# Fitting a nanobody to an HPt domain

A histidine, with two lysines close by, stands out on the helical face of this target, an HPt domain-containing protein from Bacteroidota. The site also includes hydrophobic and acidic residues. The binder is a nanobody, numbered sequentially rather than by an antibody scheme. All structures and binding outcomes here are computed, not measured.

Target sequence: MEHYKHINVELLNEVVDGSKELIRDLAEMFFNQAPIFSLQLDELNSKKDFVALGKLAHKIKGSVSTLGMDKIASKMKELETIAKQGLDQEKYPELIQYFKTTSKDAMVELNDLLKRL

Starting nanobody: QVQLVESGGGLVQAGGSLRLSCAASGYTLDDYIVGWFRQAPGKEREGVAAMIIIMDYTLYADSVKGRFTISRDKGKNTVYLQMDSLKPEDTATYYCAAIDLGTYTGGWSHWGQGTQVTVSS

Predicted complex (target, then binder):
């Protein structure tokens, strides 16, 4: 019944050891940070600061991994890898757009999860 | 595998303070969540505090908010739990634990041996 597209509730429960309190805290962290990450990704790409872009992608990967967001984590790992080397720059806009779009969808799912706690 | 060793436990009077340390060896903690848990005799183990290291983001159980502070020392690969305003009900064995975000296995898979904290009235 709780089959979400972007969050993995089973993995999230394992991370927080079933604590509803921690689930709320982690969701709030993501609600606050995802819009900021989106702006920072755009800024670093437009400045062509690809080392910093890769470092930010690494940080985002860690953040979304705590929430069981495997697909976003995988895309951010790809961005981290190629940006740190300055490779495949034509892919950066699509990886950034993926994050921006999918993080919004994930926030909708997180909000629904929180209503069911 | 990361190895975790707690220290800093002991006997303290109610209202006092202790600082626990969780030293990590083998791996740097950057890609980990590090947490403190506690278990009193006859009780279930409970989460106390946690830190998502890469984010410097801290989480606390309601029972310890405002009294306990989790922090870290990047240079020593160590996480701390500063425990202030201690109460007899804080008496427990305290454990350091970690989740490896790199493997994304979804669980607290690395545990220390524990350190005893006893708060006398």

At the start, binder D31 hydrogen-bonds to that histidine, target H58. The binder's CDR2 loop covers target residues including L22, M29 and K59, while CDR3 reaches target L11, V15 and T66. Each variant is compared with its parent, the best design so far, and only an improvement is carried forward.

## 1. G102Y

Problem: Explain whether the G102Y variant gains or loses predicted affinity compared with the parent.

Solution: Neither; predicted affinity is about the same. G102 in CDR3 has no stable contact, whereas tyrosine lies against target H58 and K61 and hydrogen-bonds to the backbone of target G62. The added contacts bring no clear benefit, so the starting design remains the parent.

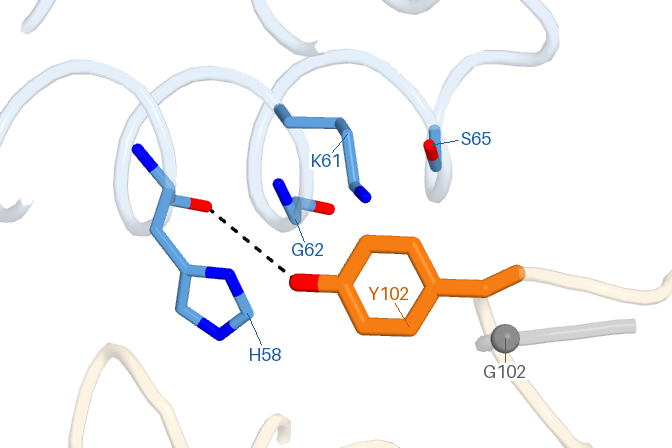
G102Y near target H58, K61, G62 and S65, with the old side chain gray, the new one orange and target residues blue. These views use one predicted model apiece and draw its polar contacts as dashes; the text follows the consensus of the predictions, so the two can differ.

## 2. G107R

Problem: Would the G107R variant be a stronger or a weaker candidate for binding?

Solution: Stronger, the prediction suggests. Both glycine and arginine only graze target E14 from this CDR3 position, so the benefit may be indirect. Binder W108 gains a hydrogen bond to the E14 backbone, while binder I33 and L101 settle against target V15 and S65, respectively. G107R is carried forward.

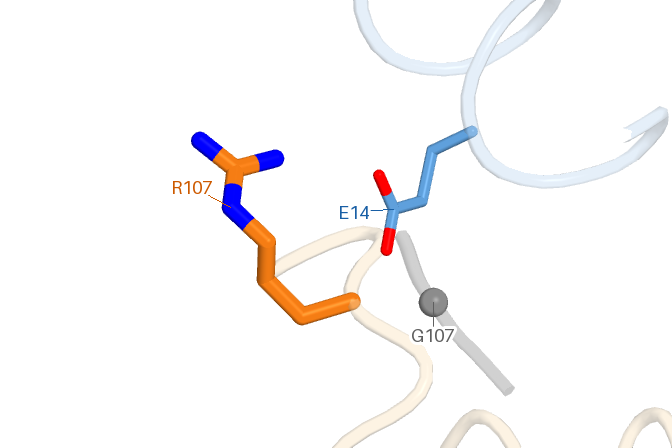
G107R beside target E14.

## 3. G102Y

Problem: With R107 in the binder, does G102Y reduce predicted affinity?

Solution: Yes, predicted affinity decreases. Unlike glycine, the tyrosine touches target H58 and K61 and hydrogen-bonds to H58. However, binder I33, I54 and L101 lose their respective contacts with target V15, G62 and S65, and binder D62 nears the like-charged target E21. Accommodating the ring may cost more than it returns in this parent.

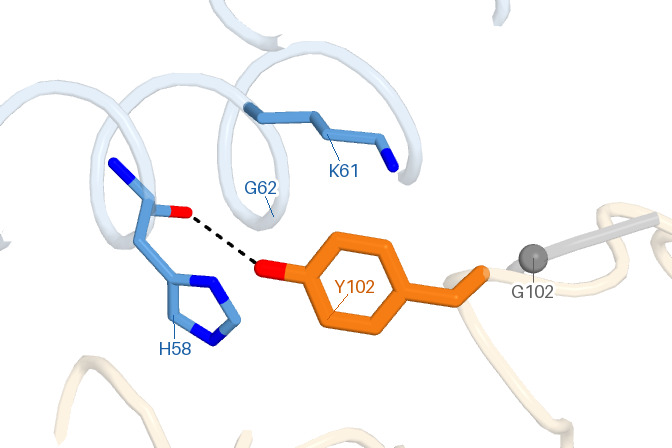
G102Y with target H58, K61 and G62.

## 4. Y104G

Problem: Is binding to the target preserved in the Y104G variant?

Solution: Preserved and improved, as modelled. Y104 in CDR3 rests against target S65, while glycine makes no lasting contact, and binder D62 approaches target E21. These contacts do not explain the gain, though removing a bulky ring might let the loop settle more easily. The parent is now Y104G+G107R.

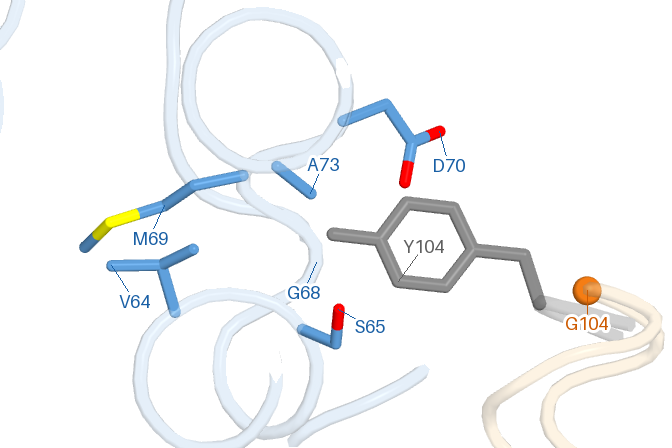
Y104G with target V64, S65, G68, M69, D70 and A73.

## 5. I54D+R107N

Problem: What is the effect of I54D+R107N on binding?

Solution: Negative, and strongly so in the prediction. In the parent, I54 in CDR2 contacts target H58 and G62, and binder R107 lies against target E14. The variant cannot be placed reliably on the target. It gives up both a hydrophobic side chain and a positive charge, and either loss could be responsible.

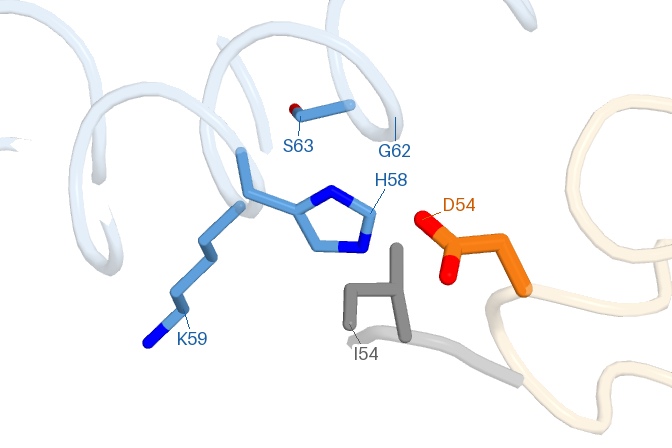
I54D with target H58, K59, G62 and S63.

## 6. G106L

Problem: Does G106L improve binding, or is it a liability?

Solution: It is a serious predicted liability. G106 in CDR3 only brushes target L11 and E14, and the leucine variant has no dependable binding arrangement. The loop may need glycine's small size or its unusual backbone freedom.

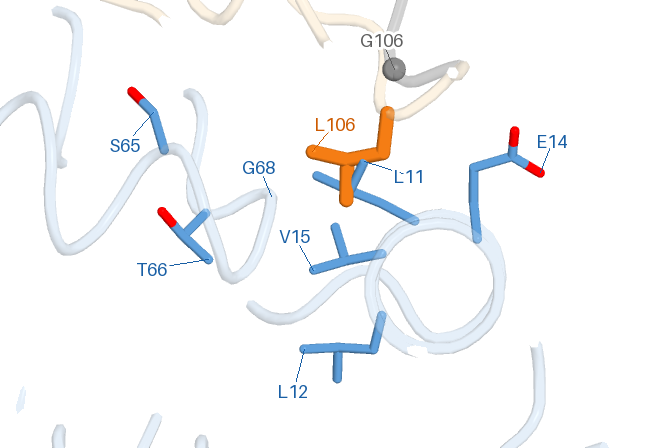
G106L laid onto the parent's pose, with target L11, E14, V15, S65 and T66.

## 7. L101N

Problem: Explain whether the L101N variant gains or loses affinity compared with the parent.

Solution: It loses a great deal of predicted affinity. L101 in CDR3 sits against target S65, and with asparagine the complex becomes uncertain. Asparagine is similar in size but polar and costly to withdraw from water, which suggests that leucine's nonpolar bulk matters here.

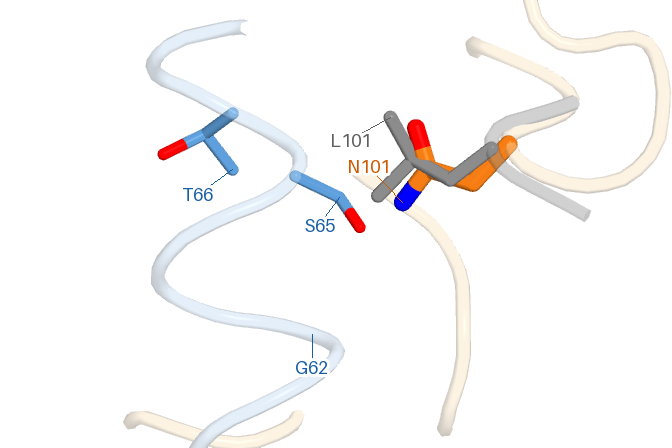
L101N with target G62, S65 and T66.

## 8. Y57R

Problem: Would the Y57R variant be a stronger or a weaker candidate?

Solution: Much weaker, by prediction. Y57 in CDR2 leans on target M29 and hydrogen-bonds to the backbone of target D25. No trustworthy complex emerges with arginine. Although D25 is acidic, a flexible charged chain is probably a poor substitute for a ring against methionine.

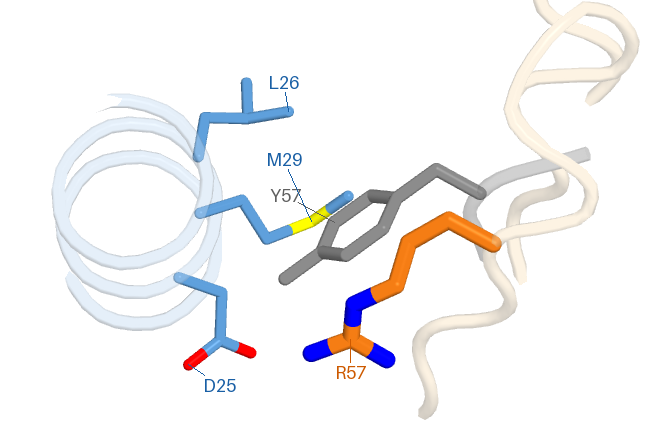
Y57R with target D25, L26 and M29.

## 9. R107G

Problem: Does R107G reduce the binder's affinity for the target?

Solution: Yes, computed affinity falls sharply. Arginine rests on target E14, which glycine hardly reaches. Binder W108 also loses its packing and backbone hydrogen bond with E14, and binder M55 parts from target Q33. Arginine appears to help hold its neighbor in place.

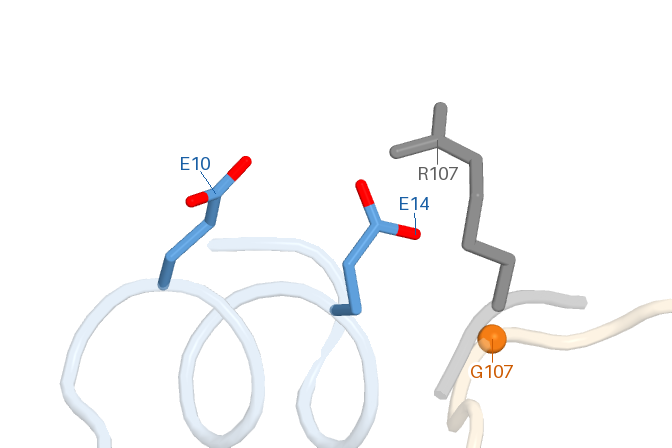
R107G with target E10 and E14.

## 10. L59I

Problem: Is binding preserved in the L59I variant?

Solution: No, predicted binding is greatly reduced. L59 in CDR2 nestles against target L22 and L26, while the isoleucine variant finds no reliable placement. Isoleucine is also hydrophobic but branches closer to the backbone, so this patch seems sensitive to shape.

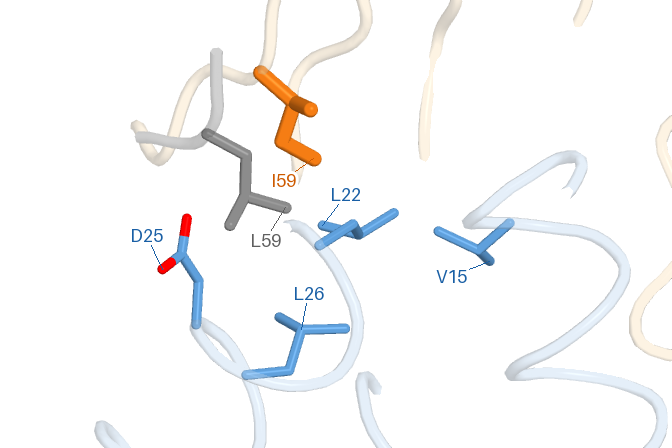
L59I with target V15, L22, D25 and L26.

## 11. L59Y

Problem: What is the effect of L59Y on binding?

Solution: Negative, with a large predicted loss. Tyrosine replaces the leucine that meets target L22 and L26, and the resulting complex is too uncertain to assign contacts. A long, rigid ring with a polar tip probably fits poorly against these two leucines.

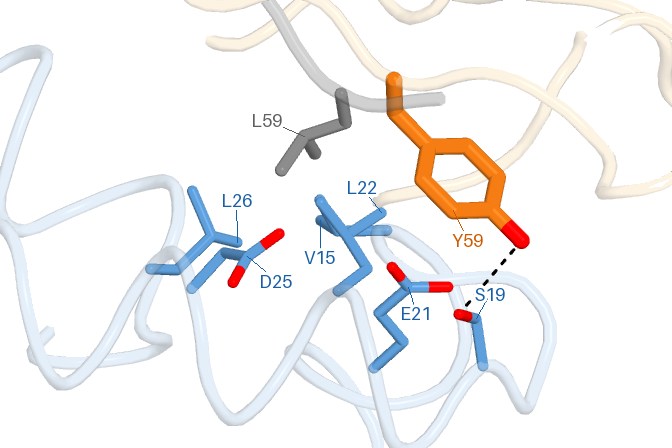
L59Y with target V15, S19, E21, L22, D25 and L26.

## 12. G102Y

Problem: In the Y104G+G107R parent, does G102Y improve binding, or is it a liability?

Solution: It improves predicted binding. Where glycine has no regular partner, tyrosine lies on target H58 and K61, hydrogen-bonds to K61 through its own backbone, and also hydrogen-bonds to target E80.

This parent differs from that of variant 3 only by Y104G, so that change reverses the effect of G102Y. Perhaps the loop cannot seat both tyrosines well at once. The parent becomes G102Y+Y104G+G107R.

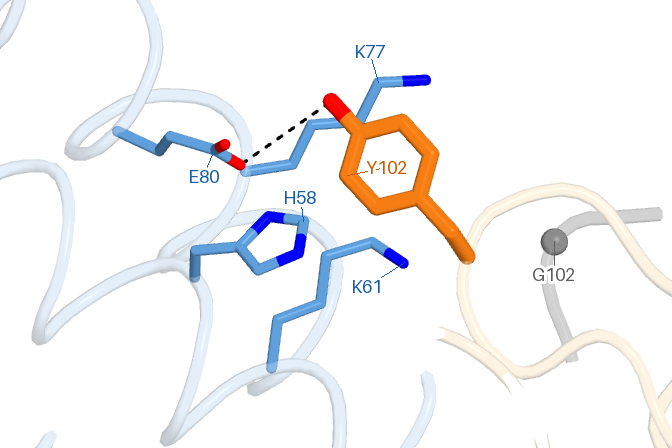
G102Y with target H58, K61, K77 and E80.

## 13. T105R

Problem: Explain whether the T105R variant gains or loses affinity relative to the parent.

Solution: It loses heavily in predicted affinity. Both side chains only skim target L11, but binder W108 loses its backbone hydrogen bond to target E14. Arginine may disturb the shape of CDR3, so even a lightly engaged position can matter.

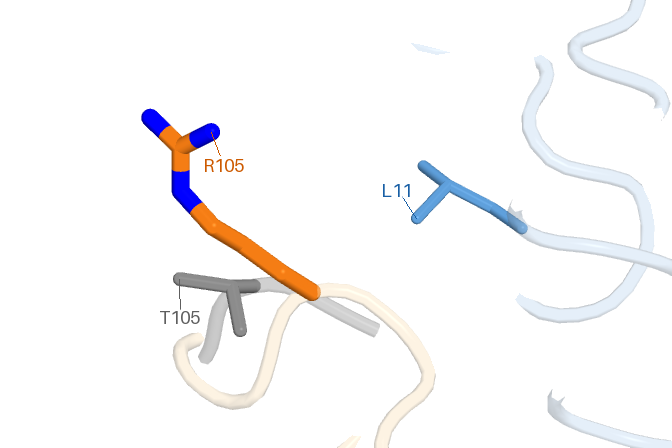
T105R beside target L11.

## 14. I33L+Y57F

Problem: Would I33L+Y57F make a stronger or a weaker candidate?

Solution: Stronger, according to the prediction. I33 in CDR1 contacts target V15 and T66, whereas leucine just grazes V15. At binder position 57, phenylalanine gives up the hydrogen bond to the backbone of target D25 but lies against D25 and target M29. Binder Y102 adds packing and a hydrogen bond with target G62.

The hydroxyl at position 57 thus appears dispensable, although neither change can be credited alone. Both join the parent.

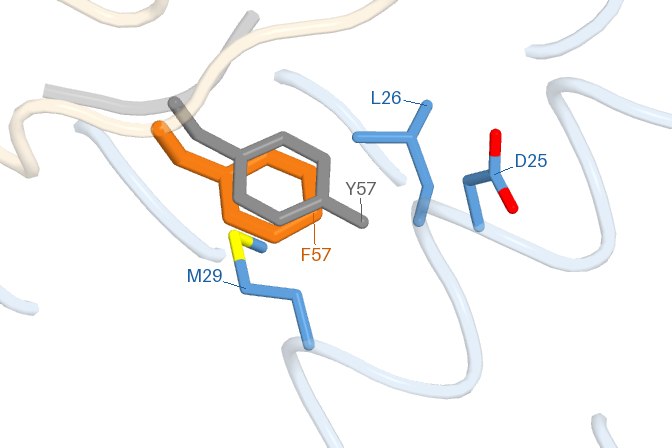
Y57F with target D25, L26 and M29.

## 15. I54D

Problem: Does I54D on its own reduce affinity for the target?

Solution: Yes, modelled affinity drops steeply. Isoleucine covers target H58 and K59, while aspartate scarcely meets K59 despite their opposite charges. Among other shifts, binder M55, F57 and L101 lose their respective contacts with target F37, D25 and S65. Lysine has a long hydrocarbon stem, and nonpolar packing seems to suit this spot better than a counter-charge.

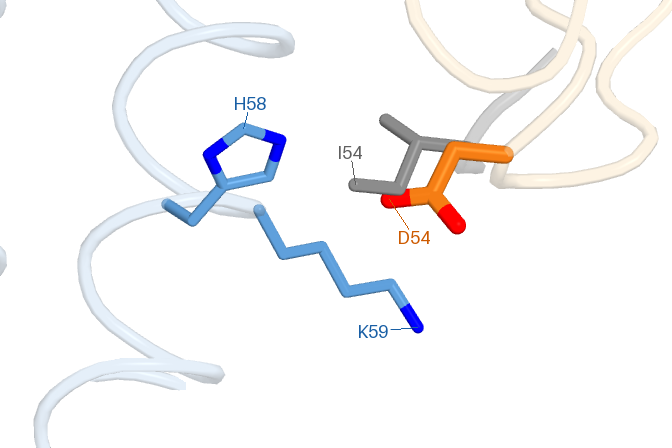
I54D with target H58 and K59.

## 16. L101V

Problem: Is binding preserved in the L101V variant?

Solution: No, it is predicted to be reduced. Binder L101 now touches target G62, S65 and T66, and its backbone hydrogen-bonds to target K61 and S65. Valine keeps only the G62 contact and the S65 bond. It is hydrophobic, but apparently too short to span this surface.

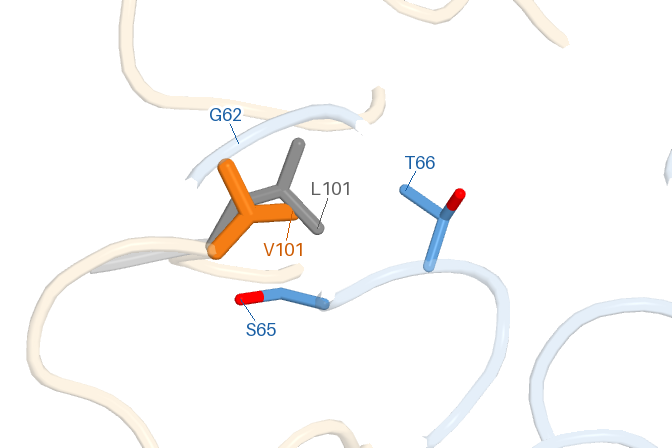
L101V with target G62, S65 and T66.

## 17. F57R

Problem: What is the effect of F57R on binding?

Solution: Negative, by a wide computed margin. The binder's ring lies across target D25 and M29, and arginine again leaves the binding arrangement unresolved. Together with Y57R, this points to aromatic packing as the useful feature here.

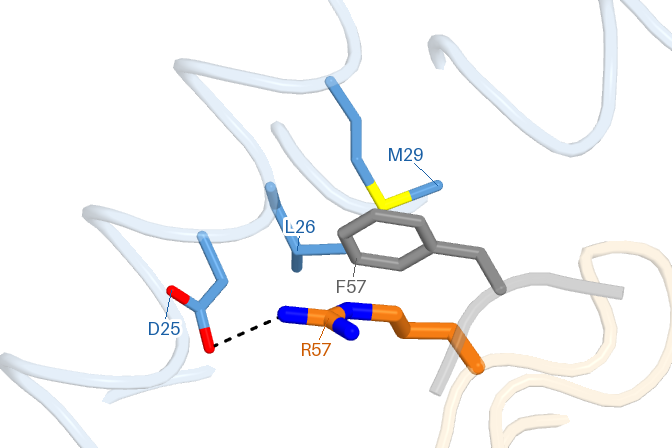
F57R with target D25, L26 and M29.

## 18. L59V

Problem: Does L59V improve binding, or is it a liability?

Solution: It is predicted to be a major liability. Valine keeps leucine's contact with target L22 but trades target L26 for D25. Backbone hydrogen bonds from binder G47 to target D17 and from binder W108 to target E14 disappear, as does the contact of binder I52 with target M29. A shorter side chain may shift how the whole nanobody sits.

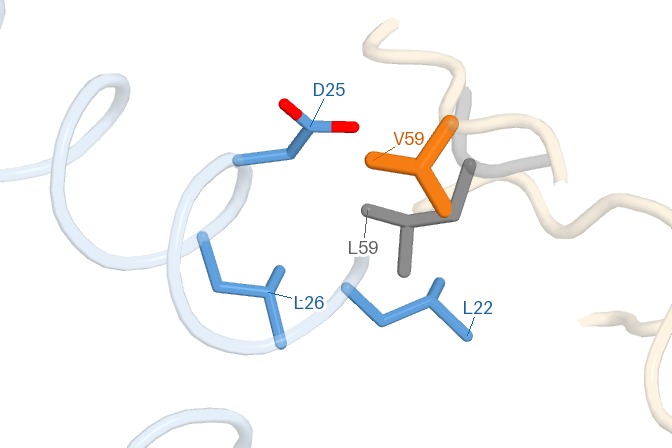
L59V with target L22, D25 and L26.

## What this target wants

The best design is variant 14, which carries I33L+Y57F+G102Y+Y104G+G107R. It has a confidently modelled interface and is predicted to bind far better than the start.

Final nanobody: QVQLVESGGGLVQAGGSLRLSCAASGYTLDDYLVGWFRQAPGKEREGVAAMIIIMDFTLYADSVKGRFTISRDKGKNTVYLQMDSLKPEDTATYYCAAIDLYTGTGRWSHWGQGTQVTVSS

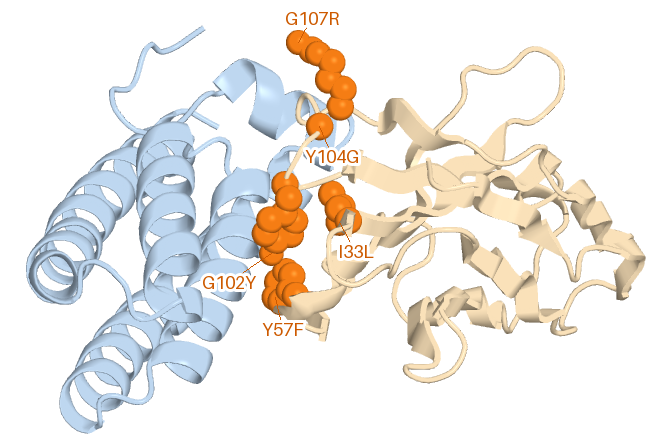
The final complex, with the target pale blue, the binder pale orange and side chains that differ from the start as orange spheres.

In CDR2, the predictions favor well-shaped hydrophobic side chains: isoleucine at 54 against target H58 and K59, an aromatic ring at 57 over target M29, and leucine at 59 against target L22 and L26. Binder I52 and M55 add packing, though neither is varied.

In CDR3, they favor leucine at 101 across target G62, S65 and T66, and tyrosine at 102 against target H58 and K61 once binder position 104 is glycine. They also favor arginine at 107, which in the final model forms a salt bridge with target E10 and seems to support binder W108 on target E14.

The predictions argue against aspartate at binder position 54, arginine at 57 or 105, shorter or polar replacements at 101, and bulk at 106. At binder position 59, they disfavor tyrosine and even leucine's close relatives, isoleucine and valine.